The target is the head-to-tail stopper, with this sequence: MAISQETRYGIRCVYLPTYEIALPGVDAENPSDAQKEAYQAMVDNELRRQIASVKVENDIRRANWPADTDMPEYVQRDMVRAHYPDDDFASEDVVALDDGGNLVVLDKGSR

The starting design is a 92-residue minibinder: EEIEELIERVGDEEARELLRRAVAARKTRDSERRRELIAEVMERAKRLFAGATAEEKKVIFELIHVIQDRPPDEERARELLARAREILRRRA

Every structure described here, like every gain, loss or neutral effect, is a computational estimate rather than a measurement.

## Candidate 1: F61I

F61, in the binder's fourth helix, rests against target W65 and P66. With F61I, predicted binding is much weaker than for the starting design, which remains the incumbent. No reliable bound arrangement emerges. Isoleucine is still hydrophobic, but probably cannot replace the broad aromatic face that suits tryptophan and proline rings.

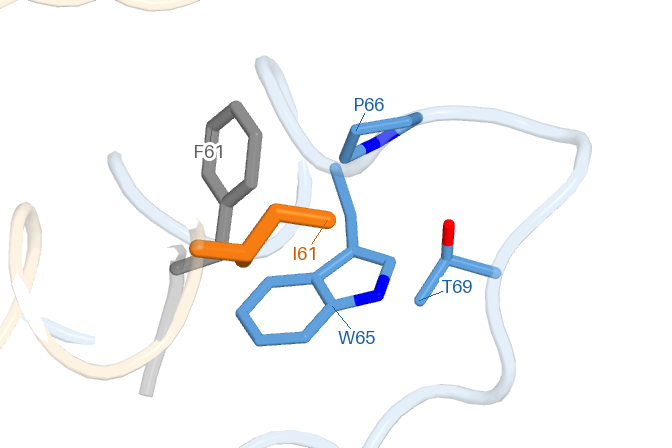
F61I beside target W65, P66 and T69, with the old side chain gray, the new one orange and target residues blue. These views use one predicted model apiece and draw its polar contacts as dashes; the discussion ignores those that don't recur across predictions.

## Candidate 2: K57Y

One turn away, binder K57 lies against target D68 and T69 and forms a salt bridge with D68. K57Y ranks lower. The tyrosine touches target P66 and T69, but this packing apparently fails to repay the lost charge pair.

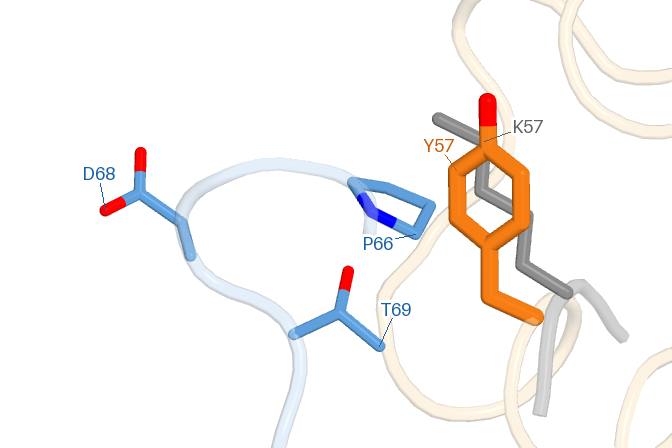
K57Y beside target P66, D68 and T69.

## Candidate 3: I38F, M42I and K46Q

In the binder's third helix, I38 touches target E57 and R61, M42 meets target R61, N64 and W65, and K46 hydrogen-bonds to the N64 backbone. Editing all three is predicted to be strongly deleterious, and the binder cannot be placed with confidence. Added bulk, altered branching or lost charge could each be responsible.

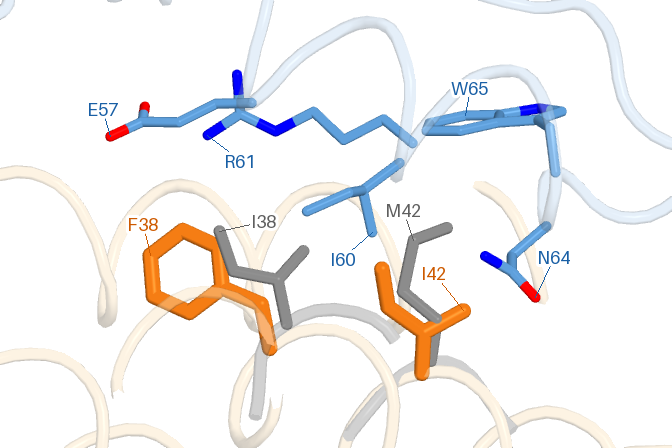
M42I and I38F near target E57, I60, R61, N64 and W65.

## Candidate 4: I38K and D73M

Binder I38 sits against target E57 and R61, while the binder's loop residue D73 only grazes target Y9. This candidate is expected to be a much weaker binder and yields no dependable complex. Lysine might be repelled by R61, although its effect cannot be separated from that of D73M.

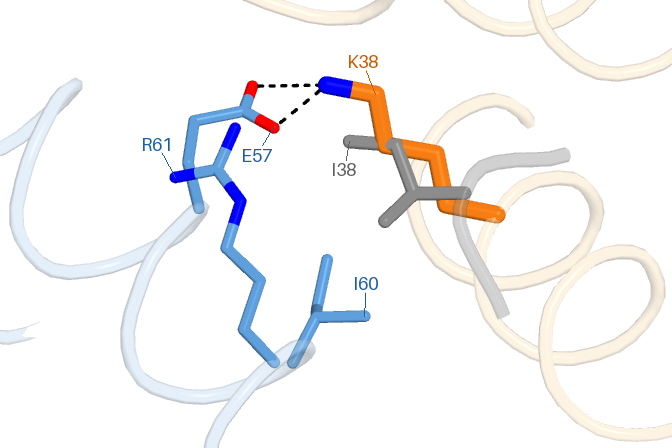
I38K beside target E57, I60 and R61.

## Candidate 5: R35T, I38Q and Q68K

Binder R35 covers target V56 and I60, I38 meets target E57 and R61, and Q68 hydrogen-bonds to that same arginine. The combination ranks far lower, with its placement uncertain. Plausibly, the first two edits remove nonpolar packing while the third sets a positive charge against R61.

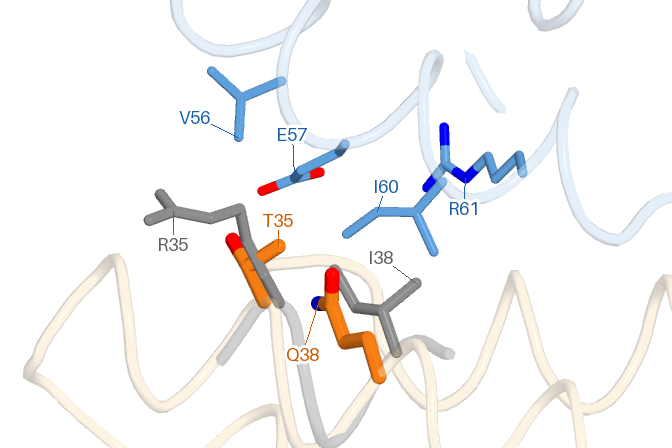
I38Q and R35T near target V56, E57, I60 and R61.

## Candidate 6: K46Q and K57I

These edits replace two binder lysines, one bonded to the backbone of target N64 and the other paired with target D68. Predicted binding is much weaker, and no new contacts can be trusted. Loss of the D68 salt bridge would fit the K57Y result, but K46Q may also contribute.

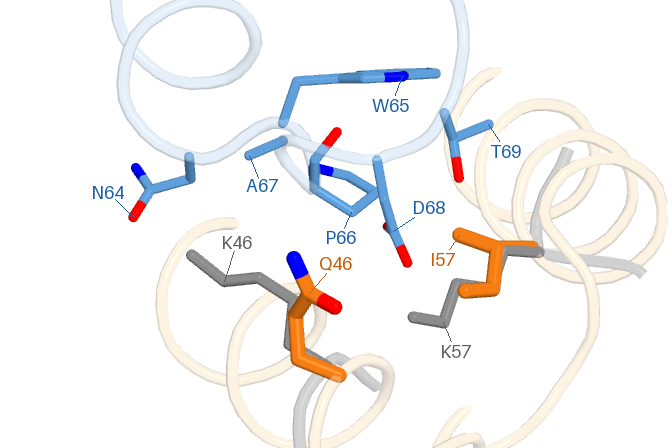
K57I and K46Q laid onto the incumbent's pose, near target N64, P66, D68 and T69.

## Candidate 7: D69W

D69, in a binder loop, makes only glancing contact with target G10. D69W is predicted to be neutral and is not kept. The tryptophan hydrogen-bonds to the G10 backbone, and binder K46 gains a bond to target N64. There seems to be room for a large ring, but extra hydrogen bonds need not bring a net gain.

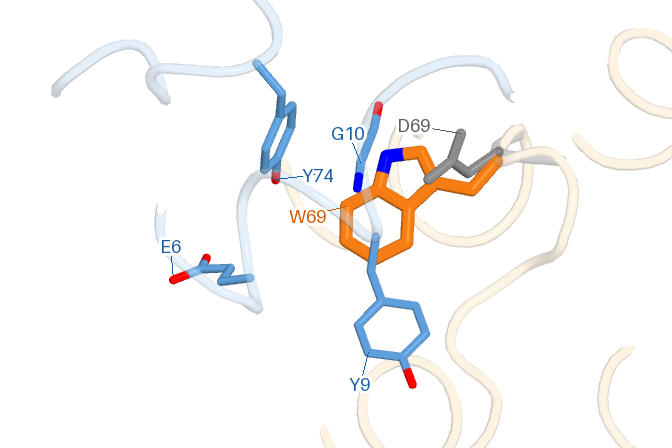
D69W near target E6, Y9, G10 and Y74, with the old binder laid onto the new pose.

## Candidate 8: M42S, K57L and H65D

Binder M42 contacts target R61, N64 and W65, and K57 pairs with target D68. H65, in the binder's fourth helix, hydrogen-bonds to target R61 and leans on target Y74. Together the edits are predicted to be highly deleterious. No credible complex forms in the model, perhaps because packing and a salt bridge are given up at once.

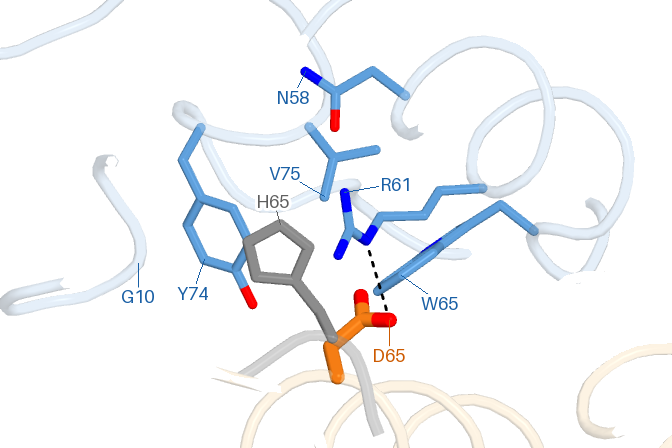
H65D among target R61, W65, Y74 and V75.

## Candidate 9: R34K, H65V and E74V

R34, in the binder's third helix, pairs with target E57 but lies near the like charge of target R61. Binder H65 contacts target R61 and Y74, while binder E74 has no steady target partner. The candidate ranks higher and becomes the incumbent.

K34 still touches E57, and V65 gives up the histidine's hydrogen bond while nestling against target R61, W65 and Y74. Binder V74 remains unengaged, and binder R70 gains a salt bridge to E57. Better nonpolar fit and less repulsion are both plausible, though no edit is tested alone.

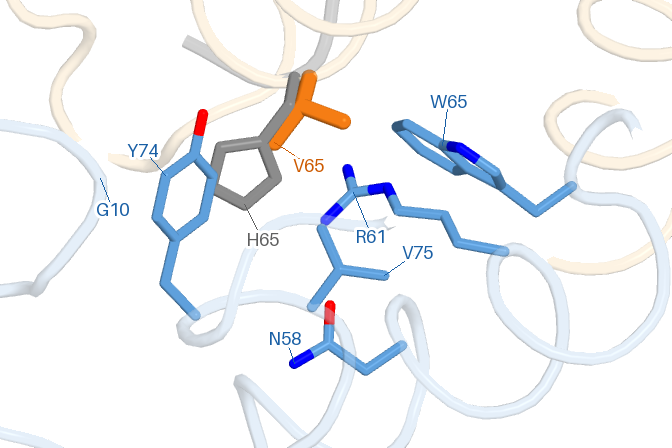
H65V among target R61, W65, Y74 and V75.

## Candidate 10: I38M and R70A

In the incumbent, I38 touches target E57 and I60. The binder's loop residue R70 pairs with E57 and hydrogen-bonds to target S53, close to the positive target R12. With both replaced, predicted binding is weaker. M38 shifts to target I60 and R61, and A70 forms a backbone hydrogen bond with target C13. Binder M42 loses target W65, so disturbed packing along the third helix may be the cost.

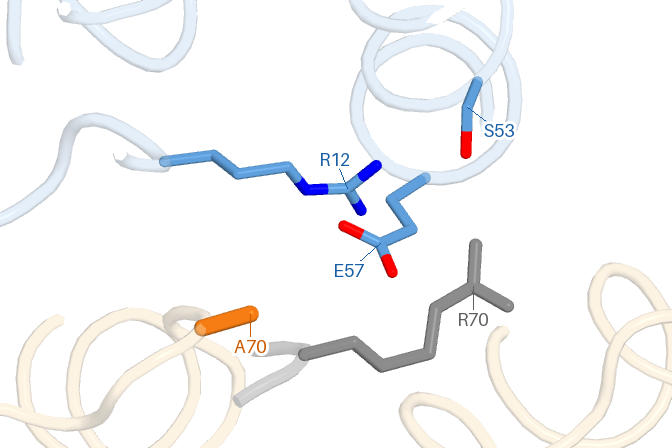
R70A near target R12, S53 and E57.

## Candidate 11: E1S and R70P

Binder E1 has no lasting target contact, whereas R70 engages target S53 and E57 beside R12. This candidate is expected to be a stronger binder, and both edits carry forward. Neither new residue touches the target steadily, although the backbone of binder A54 gains a hydrogen bond to target T69. The contacts do not clearly explain the gain; proline may stiffen the loop in a useful shape.

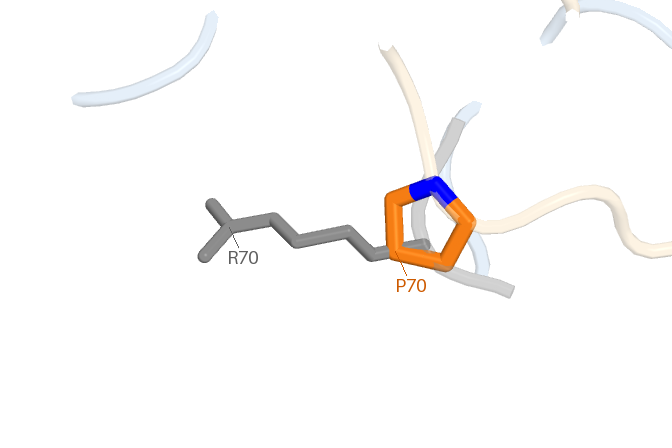
R70P with the old binder laid onto the new pose and no target residue near enough to draw.

## Candidate 12: R76M

R76, in the binder's fifth helix, touches target Y9 and forms a salt bridge with target E6. R76M is predicted to be beneficial and joins the incumbent. Methionine settles against target R8, Y9 and F89, while binder E62 gains a hydrogen bond to Y9. A flexible nonpolar chain probably suits this aromatic patch well enough to outweigh the lost salt bridge.

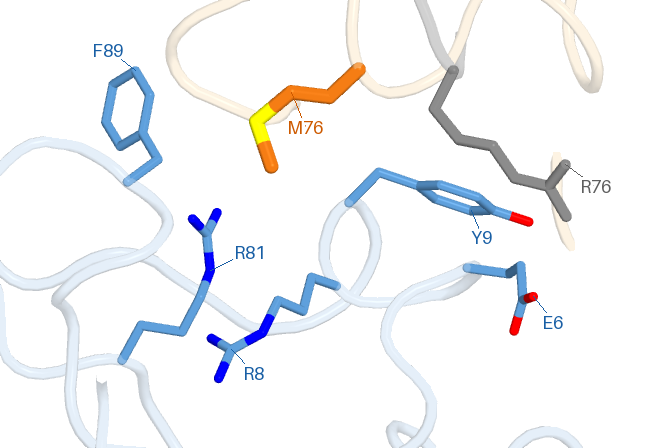
R76M near target E6, R8, Y9 and F89.

## Candidate 13: K57R

Binder K57 still pairs with target D68. K57R leaves predicted binding about the same, so lysine stays. Arginine preserves the salt bridge and hydrogen-bonds to target T69, while binder A54 loses its own bond to T69. Positive charge appears to matter more than which side chain supplies it.

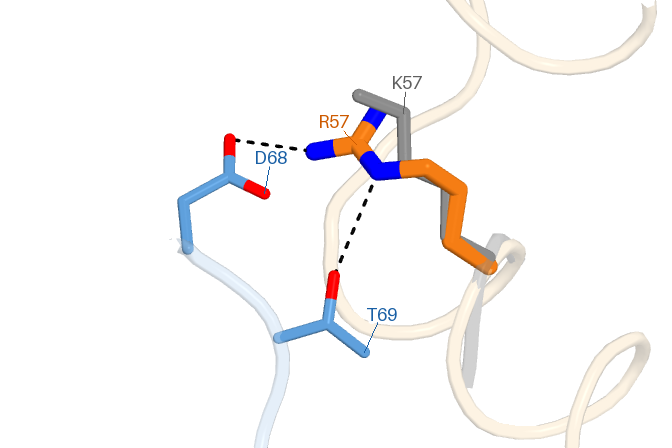
K57R beside target D68 and T69.

## Candidate 14: R29P, A54P and M76K

The binder's loop residue R29 has no stable target partner, A54 bonds through its backbone to target T69, and M76 covers target R8, Y9 and F89. The candidate ranks lower. P29 stays unengaged and P54 keeps the T69 bond, but K76 makes no steady contact. Losing the methionine's packing is a likely cause, though R29P cannot be excluded.

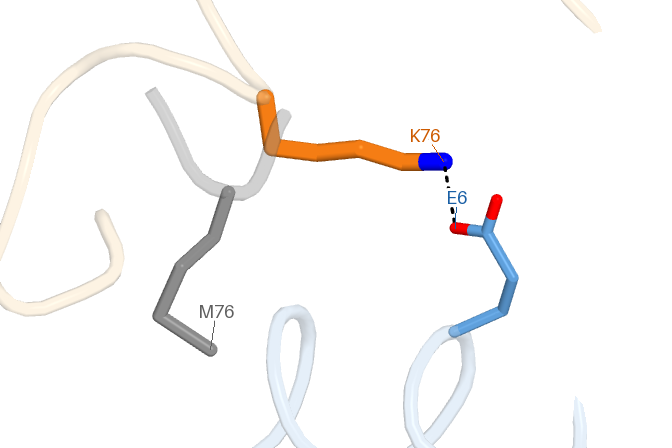
M76K near target E6, with the old binder laid onto the new pose.

## Candidate 15: K34R and V65D

Binder K34 pairs with target E57, and V65 sits against target R61, W65 and Y74. Predicted binding is much weaker after these edits. Yet D65 forms a salt bridge with R61 and a hydrogen bond with Y74, and R34 retains E57. Stripping water from a carboxylate beside aromatic rings may cost more than those bonds return. R34 also approaches target R12 and R61, which may add repulsion.

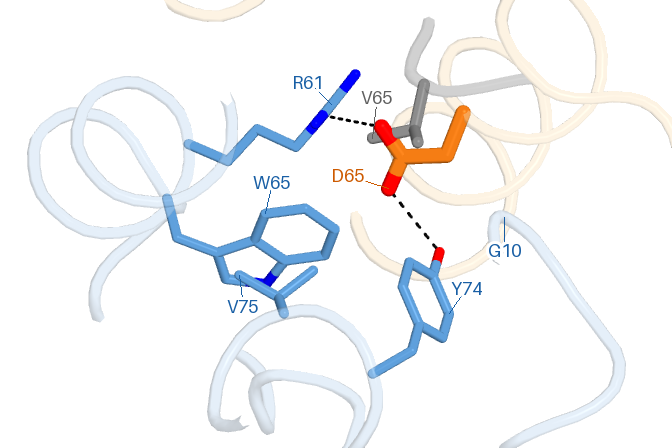
V65D among target R61, W65, Y74 and V75.

## Candidate 16: I38E and V66I

Binder I38 rests on target E57 and I60, and V66, in the binder's fourth helix, touches target Y9. The pair is predicted to be strongly deleterious, leaving the bound geometry unresolved. Placing glutamate beside the acidic E57 is the likelier problem, although V66I is not tested separately.

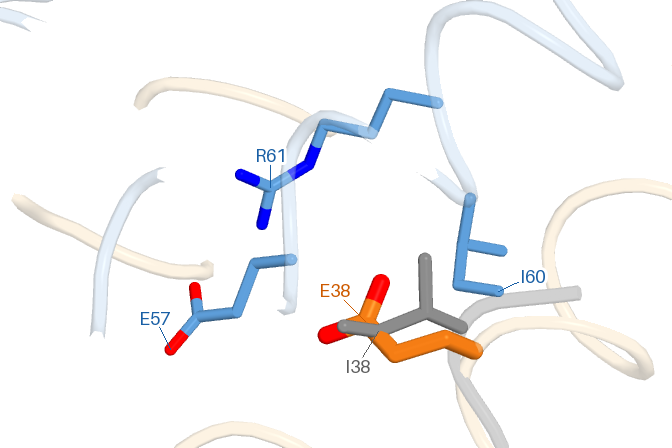
I38E laid onto the incumbent's pose, beside target E57, I60 and R61.

## Candidate 17: A54P

A54, early in the binder's fourth helix, makes a backbone hydrogen bond to target T69. A54P ranks about level with the incumbent and is not adopted. Proline keeps the bond and adds contact with target D68, consistent with its usual tolerance near helix starts. This suggests that the other edits caused the decline in candidate 14.

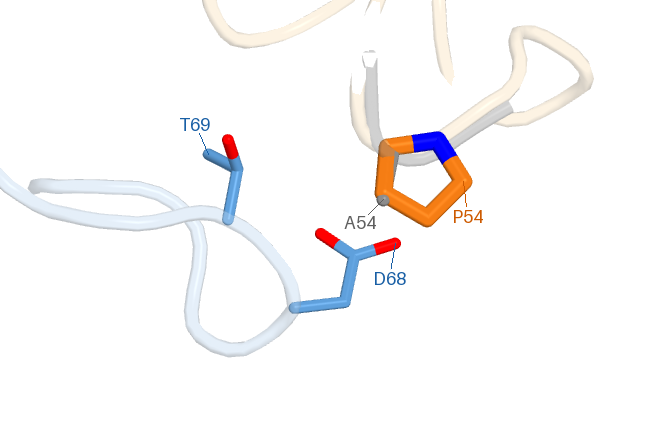
A54P beside target D68 and T69.

## The resulting design

Candidate 12 is the best overall, carrying E1S, R34K, H65V, R70P, E74V and R76M. It is expected to be a much stronger binder than the starting design, and its interface is modelled with confidence.

Its sequence is: SEIEELIERVGDEEARELLRRAVAARKTRDSERKRELIAEVMERAKRLFAGATAEEKKVIFELIVVIQDPPPDVEMARELLARAREILRRRA

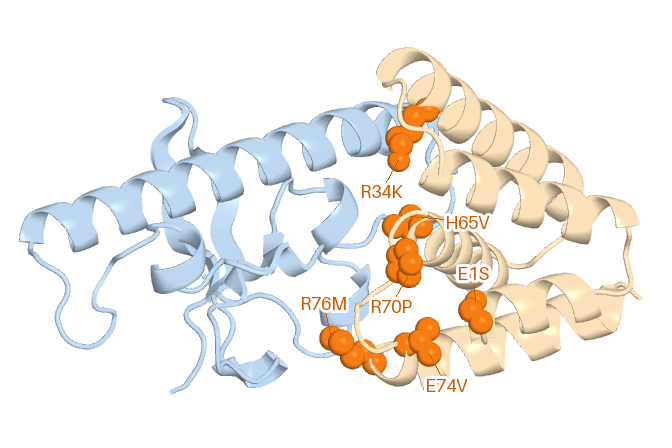
The final complex, with the target pale blue, the binder pale orange and side chains that differ from the start as orange spheres.

## What the target wants

The predictions favor well-fitted nonpolar side chains against the target's aromatic surfaces: phenylalanine at binder position 61 for target W65 and P66, and methionine at 76 for target Y9 and F89. Evidence from combined edits also supports valine at 65, isoleucine at 38 and methionine at 42, which together cover target I60, R61, W65 and Y74.

Around this core, they favor lysine or arginine at binder position 57, opposite target D68. The best design also pairs K34 with target E57 and hydrogen-bonds K46, E62 and Q68 to target N64, Y9 and R61 respectively, with proline at loop position 70.

The predictions argue against losing the ring at 61 or the positive charge at 57 and, less directly, against charged side chains at 38, 65 and 76, even where these can form a salt bridge.